Side-chain replacements in a minibinder against an ArsR-family regulatory protein

The target was an ArsR-family regulatory protein from Methanolobus halotolerans.

Target sequence: MLQLKPGGETLKNKSLMEVLFESEVRTESLILLKEKSKDMRTLSTQLGVQEQTLSPHLKLLQDYHLIGNHSDTYELTTIGMLLVEKFASLIDILDKAESRETMQVIQVTAKCLLQE

Starting binder sequence: SASRSERKEELIREAKRLLREGIRRFLERFEEALDGSPEEARKAGRRLFYAIRFYQATVEFMKESDDEELLELLVNLLQ

Predicted complex (target, then binder):
């Protein structure tokens, strides 16, 4: 799997973290697919985005093996489900993450992790 | 077993290295966003928070798992 992208250094512009968290469209797609498999139209409607906007995000999730596409229906893979189960509750926790104090704690925590 | 324990520790070290690289990028983006609108700062802070929690959960999961093939897959995905 690590070697799955020969020459991928030119095509691999994003880490897994960036794939998961750099786009709210991608993060929310994963959460919605935890509920059940869905086709493109259903996802597009629930996310409030056009299919043309959604399509490249789903392809990126598929390229990273987080979702599969079977008969135009998308579903989480085993690893996709594992990741979503671990992090789905985080969205509910952040209703107060907007405060300056919370952001400073987040920043300090990141700096501490980087020093380890 | 001792060989498996050594491989697991190696995979955890590599995962931590890769996860820290990701956190550094999200931290830089957050710090840059502080000079922008409050909305952009909030978005960058949420993303950084997710990255931090992802680091913590991934490392915890790897320490508790005995499934070496799954650990290899996770490290591959983190690249």
């Amino acid at each position: 799997m690590l070697q799955l992208k020969p020459g991928g250094e030119t095509l691999k512009n994003k880490s897994l973290m960036e794939v998961l968290f750099e786009s709210e469209v991608r993060t929310e797609s994963l959460i919605l697919l935890k509920e059940k498999s869905k086709d493109m139209r259903t996802l597009s409607t629930q996310l409030g985005v056009q299919e043309q906007t959604l399509s490249p995000h789903l392809k990126l999730l598929q390229d990273y093996h987080l979702i599969g596409n079977h008969s135009d229906t998308y579903e989480l893979t085993t690893i996709g489900m594992l990741l979503v189960e671990k992090f789905a509750s985080l969205i509910d926790i952040l209703d107060k993450a907007e405060s300056r104090e919370t952001m400073q704690v987040i920043q300090v925590t990141a700096k501490c992790l980087l020093q380890e | 077993s001792a060989s498996r324990s050594e491989r697991k520790e190696e995979l955890i070290r590599e995962a931590k290295r890769l996860l820290r690289e990701g956190i550094r990028r999200f931290l830089e983006r957050f710090e840059e966003a502080l000079d922008g609108s409050p909305e952009e700062a909030r978005k960058a802070g949420r993303r950084l928070f997710y990255a931090i929690r992802f680091y913590q959960a991934t490392v915890e999961f790897m320490k508790e798992s005995d499934d070496e093939e799954l650990l290899e897959l996770l490290v591959n995905l983190l690249q």

All structures and binding outcomes here were computed, and none was checked by experiment.

Round 1 made the replacement R20→Y in the binder's first helix, where the arginine lay against target L114 and E116 and hydrogen-bonded to the backbone of L113 and E116. The design ranked about level with the start, which remained the running best. Tyrosine only grazed those residues, so the arginine's hydrogen bonds seemed dispensable.

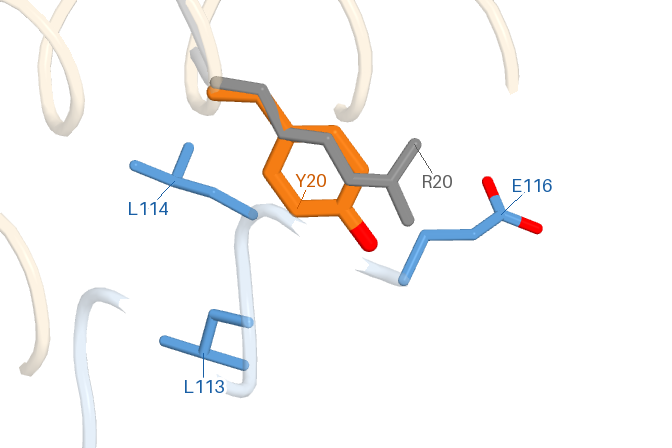
R20→Y beside target L113, L114 and E116, with the old side chain in gray, the new one in orange and target residues in blue. Throughout, dashed lines are the polar contacts of just the one model drawn; the text goes by what most predictions agree on, which may be fewer bonds.

Round 2 tried F49→A in the second helix, where the phenylalanine rested on target L94 and I106. Predicted binding was stronger, and this became the running best. Alanine still reached both residues, although binder R46 lost touch with target L94. A methyl group was apparently enough here, and the ring may have crowded the helix against the target.

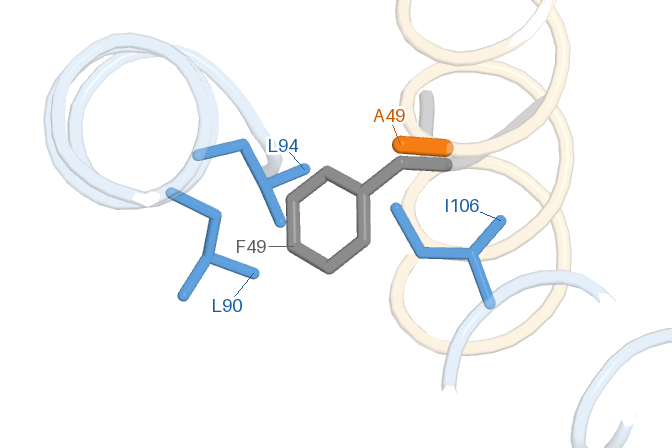
F49→A with target L90, L94 and I106.

Round 3 combined R25→E in the first helix with L77→F in the third. The arginine formed a salt bridge with target E18, and the leucine brushed target L16, Y64 and I79. The pair ranked lower and was dropped. Phenylalanine settled against those residues plus target L66 and L83, but the glutamate put a negative charge near target E18, and binder R29 lost its bridge to target E22. Repulsion was a plausible cause, though neither replacement was tested alone.

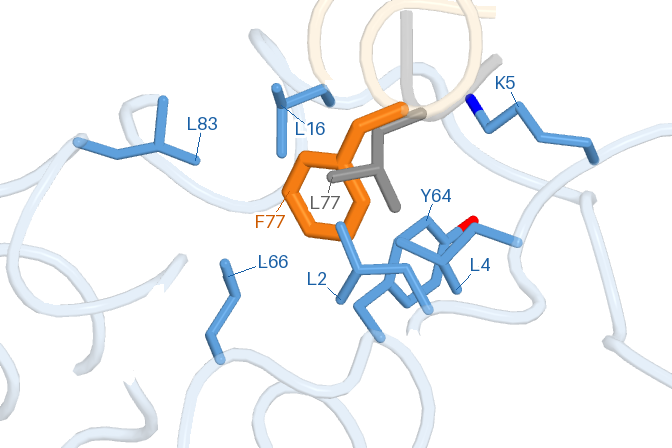
L77→F with target residues including L16, Y64, L66 and L83.

Round 4 paired R20→L with I23→V in the first helix. The arginine touched target L113, L114 and E116, with a backbone hydrogen bond to L113 and a salt bridge to E116, while the isoleucine met target A110 and L114. This design ranked higher, and both replacements entered the running best. Leucine lay against target L113 and L114, and valine kept only A110. Compact hydrocarbon side chains may have suited this nonpolar stretch, but the credit could not be divided between them.

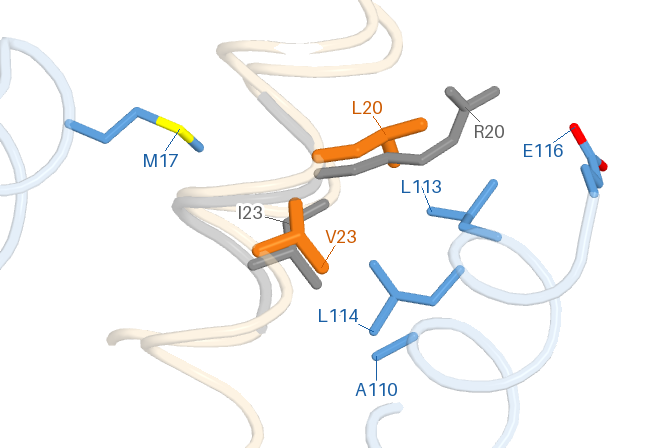
R20→L and I23→V with target M17, A110, L113, L114 and E116.

In round 5, A51→N changed a second-helix residue that only skimmed target M17 and F21. Predicted binding weakened, so alanine stayed. Asparagine pressed against target M17, and neighboring binder Y50 exchanged target T27 and F87 for I91. The amide probably paid a price for leaving water without finding a hydrogen-bond partner.

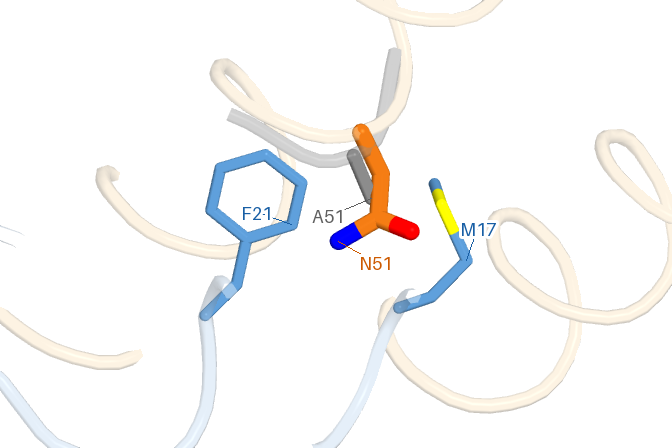
A51→N with target M17 and F21.

Round 6 added a hydroxyl through F26→Y, on a first-helix ring that sat against target M17 and F21. The design ranked far lower and was discarded. Tyrosine kept M17 and hydrogen-bonded to target E22, but lost F21. Elsewhere, binder R25 lost a hydrogen bond to target S15, and binder R47 its salt bridge to target E24. Accommodating the hydroxyl may have displaced the ring and its neighbors, costing more than the new bond returned.

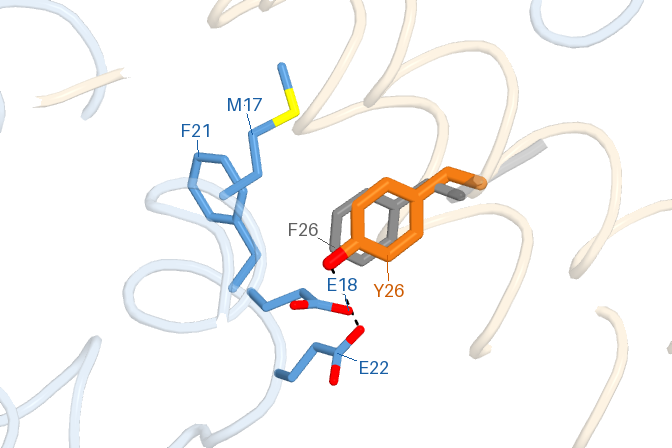
F26→Y with target M17, E18, F21 and E22.

Round 7 tested R24→H in the first helix, where the arginine leaned on target L114. Predicted binding came out weaker, and arginine was retained. Histidine also touched L114, so the local contacts did not explain the decline. Farther away, binder Y50 again traded target T27 and F87 for I91.

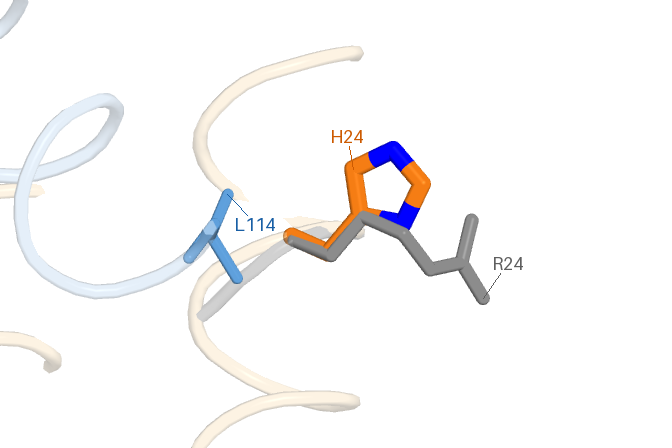
R24→H with target L114.

Round 8 made L20→K, replacing the leucine that covered target L113 and L114. It ranked below the running best and was set aside. Lysine kept L114 and hydrogen-bonded to the backbone of target E116, but left L113. Together with the earlier arginine and tyrosine, this suggested that close nonpolar contact with the target's leucines was worth more than polar bonds to its chain end.

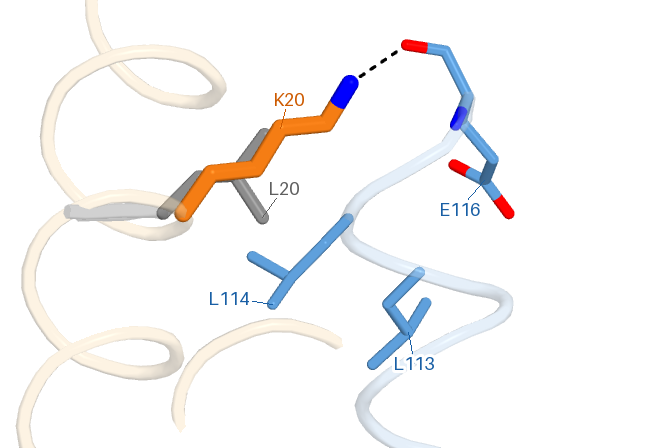
L20→K with target L113, L114 and E116.

Round 9 removed a methyl group with A57→G in the second helix, where the alanine touched target K86. Predicted binding strengthened, and glycine was carried forward. It made only faint contact with K86, while binder R53 gained contact with target F87. Glycine usually destabilizes a helix, so the benefit may have come from letting the two surfaces settle closer.

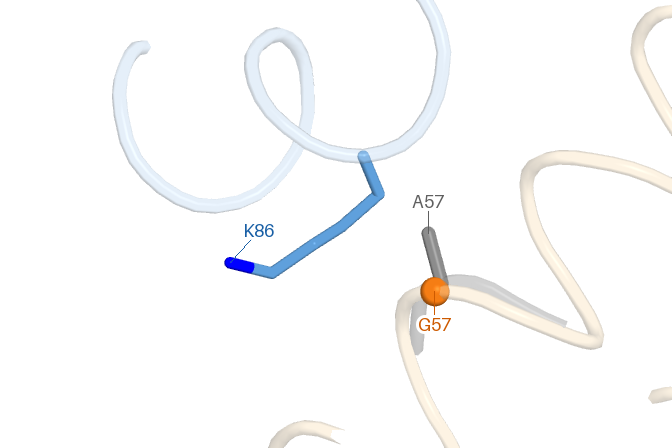
A57→G with target K86.

Round 10 brought F54→H to a second-helix ring surrounded by target M17, L20, F21, L83 and K86. The result ranked lower, leaving phenylalanine in place. Histidine held on to the target's M17, L20 and F21 but no longer reached L83 or K86. A smaller, more polar ring was likely a poor match for this largely hydrophobic pocket.

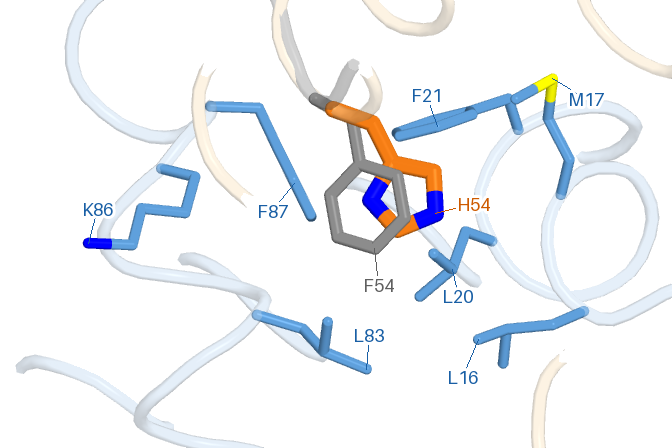
F54→H with target residues including M17, L20, F21, L83 and K86.

Round 11 joined A49→M and F54→Y in the second helix. The alanine touched target L94 and I106, and the phenylalanine occupied the pocket just described. Predicted binding was much weaker, and neither replacement was kept. Methionine reached the same partners as alanine, and tyrosine kept the pocket contacts except target K86. Binder Y50 lost target I31 and F87, and binder R46 lost its salt bridge to target D95. Renewed bulk at 49 or a polar group at 54 would each fit earlier rounds, but their effects could not be separated.

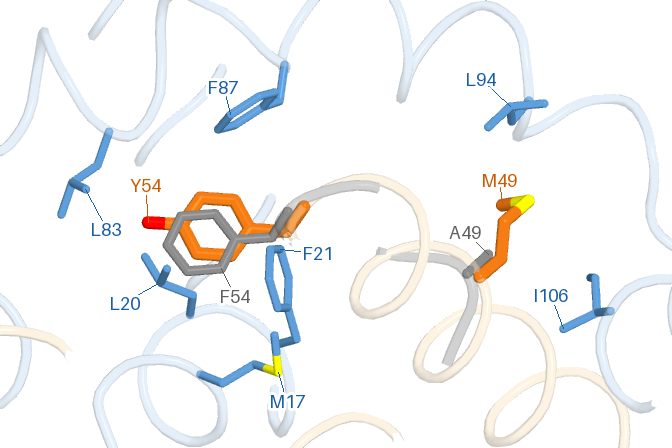
A49→M and F54→Y with target M17, L20, F21, L83, F87, L94 and I106.

Round 12 tried A51→L, enlarging the alanine that lay just within reach of target M17 and F21. The ranking was essentially unchanged, as was the running best. Leucine made fuller contact with both, while binder F26 lost target M17, so one contact may have offset another. Since leucine was tolerated, asparagine's earlier penalty looked more like a matter of polarity than size.

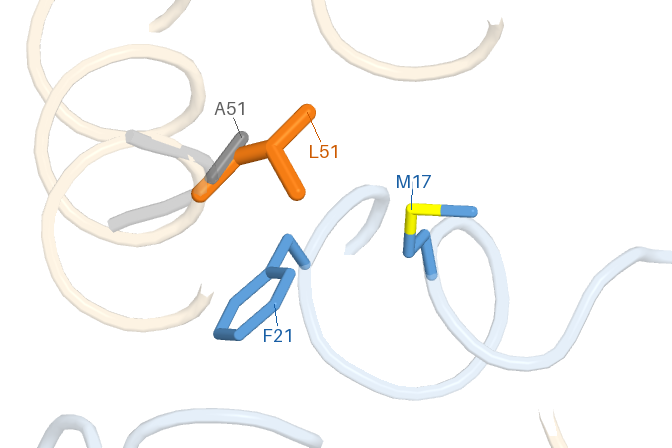
A51→L with target M17 and F21.

In round 13, L48→Y replaced a second-helix leucine resting on target I106 and A110. This variant ranked lower and went no further. Tyrosine touched target Q107 and A110 but missed I106, and binder V23 and L27 both lost target A110. The larger ring seemed to disrupt the cluster of aliphatic side chains around that small alanine.

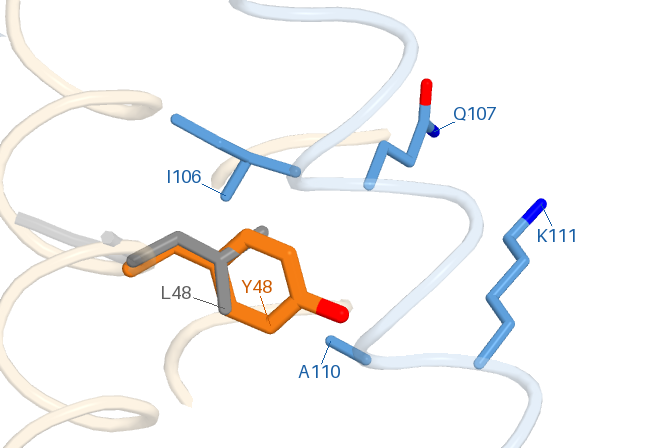
L48→Y with target I106, Q107, A110 and K111.

Round 14 made F30→W in the first helix, where the phenylalanine contacted target M103 and Q107. Predicted binding stayed about the same, and phenylalanine remained. Tryptophan kept only Q107, and binder E31 lost its hydrogen bond to that glutamine. The site appeared to accept a larger ring without rewarding it.

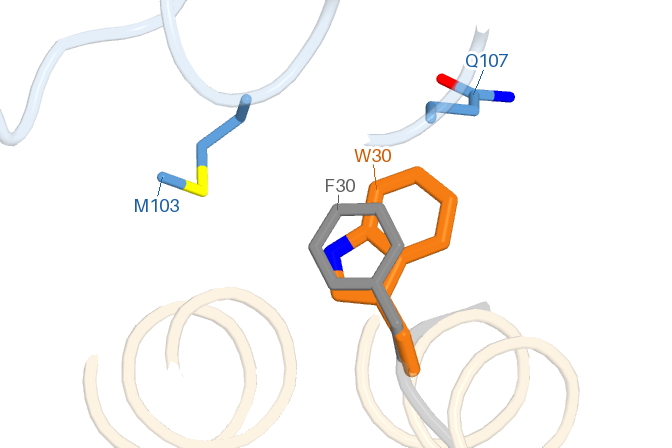
F30→W with target M103 and Q107.

Round 15 introduced T58→I in the second helix, where the threonine made marginal contact with target K86. The design ranked higher and became the running best. Isoleucine sat firmly against K86, binder F54 shifted from that lysine to target F87, and the backbone of binder Q79 gained a hydrogen bond to target K12. Lysine has a long hydrocarbon stem, which isoleucine probably covered better than the shorter, polar threonine.

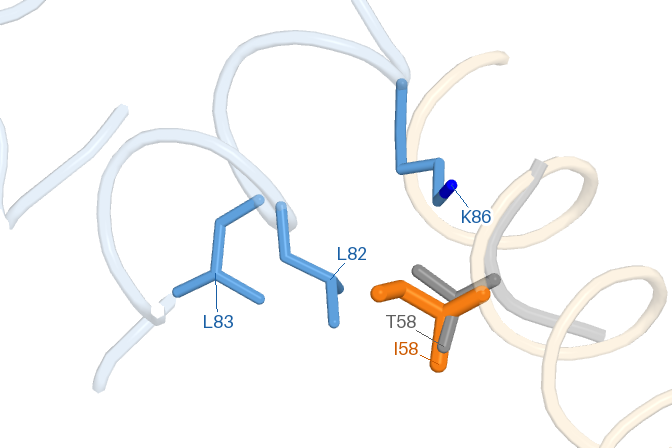
T58→I with target L82, L83 and K86.

Round 16 tested F61→E farther along that helix, where the ring lay on target L82 and K86. Predicted binding held roughly steady, and the running best stood. Glutamate lost L82 but formed a salt bridge with K86, while binder R46 lost its bridge to target E98. The changes may have balanced, or position 61 may simply have contributed little.

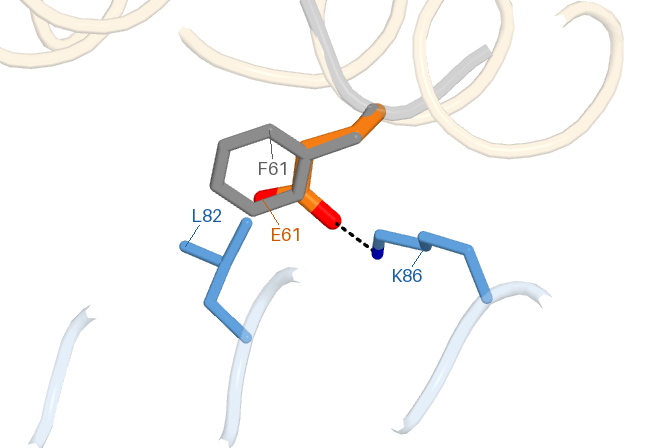
F61→E with target L82 and K86.

Round 17 made Y50→H in the second helix, where the tyrosine reached target F21, T27, I31, F87, L90, I91 and L94. Weaker predicted binding followed, so tyrosine stayed. Histidine retained only F21. The smaller, polar ring probably left much of this hydrophobic pocket empty.

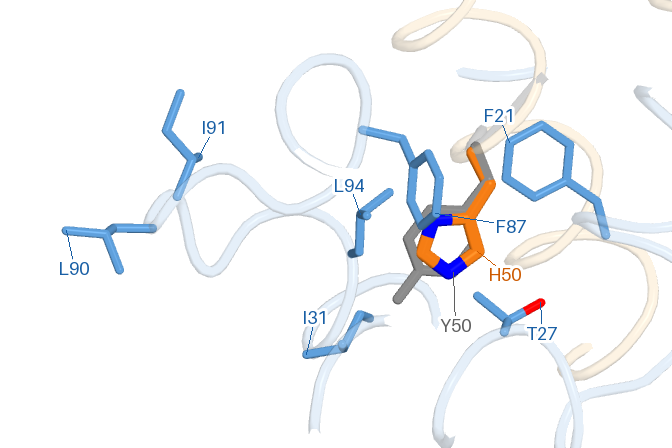
Y50→H with target F21, T27, I31, F87, L90, I91 and L94.

Round 18 used F61→A to remove the ring that touched target L82 and K86. The design ranked alongside the running best without displacing it. Alanine scarcely reached K86, and nothing was gained elsewhere. Taken with the glutamate result, this suggested that the ring's contacts mattered little.

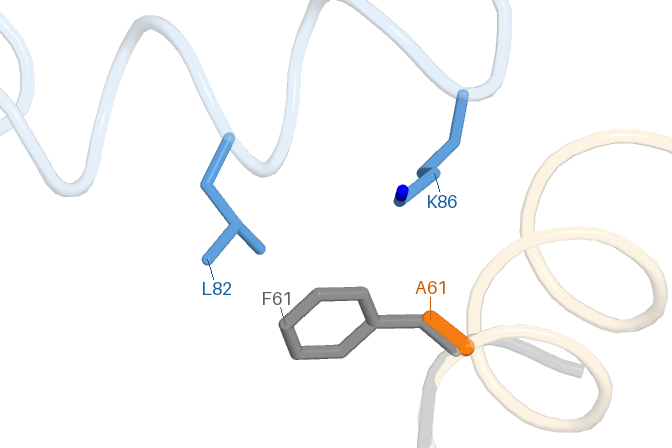
F61→A with target L82 and K86.

Round 19 tried R53→G in the second helix, where the arginine hydrogen-bonded to the backbone of target K86 and lay against F87. Predicted binding hardly changed, and arginine was retained. Glycine merely brushed target K86 and L90, while binder R46 gained a hydrogen bond to the backbone of target L94. The arginine at 53 seemed to add little on balance.

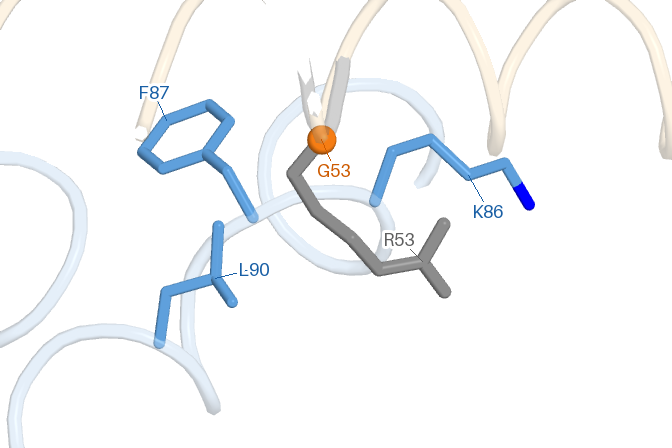
R53→G with target K86, F87 and L90.

The best design overall came from round 15 and carried R20→L, I23→V, F49→A, A57→G and T58→I. It ranked far higher than the start, and its interface was predicted with confidence.

Final binder sequence: SASRSERKEELIREAKRLLLEGVRRFLERFEEALDGSPEEARKAGRRLAYAIRFYQGIVEFMKESDDEELLELLVNLLQ

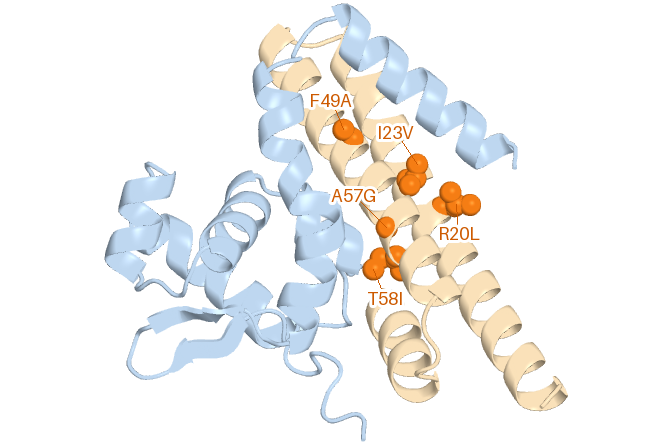
The final complex, with the target in pale blue, the binder in pale orange and side chains that differ from the start as orange spheres.

Against this target, the predictions favored an interface built around binder F26, Y50 and F54, which all met target F21. Tyrosine at 50 filled the pocket extending to target I31, I91 and L94, while phenylalanine suited 26 and 54, beside target M17. Around these rings, the preference was for very small residues at binder 49 and 57, leucine at 48, and isoleucine at 58 against target K86. Leucine at 20 and valine at 23 were favored as a pair, facing target L114 and A110. Arginine was preferred to histidine at binder 24, whereas 30, 53 and 61 tolerated the replacements tried.

The modelled interface also set binder R25, R29, R42, R46 and R47 against the target's acidic E18, E22, E24, D95 and E98, although none of these arginines was tested alone. The predictions argued against histidine at binder 50 or 54, a hydroxyl on the ring at 26, an aromatic ring at 48 or 49, asparagine at 51 and lysine at 20. Less certainly, they disfavored negative charge near target E18. Overall, they favored a close nonpolar fit over added bulk or an extra hydrogen bond.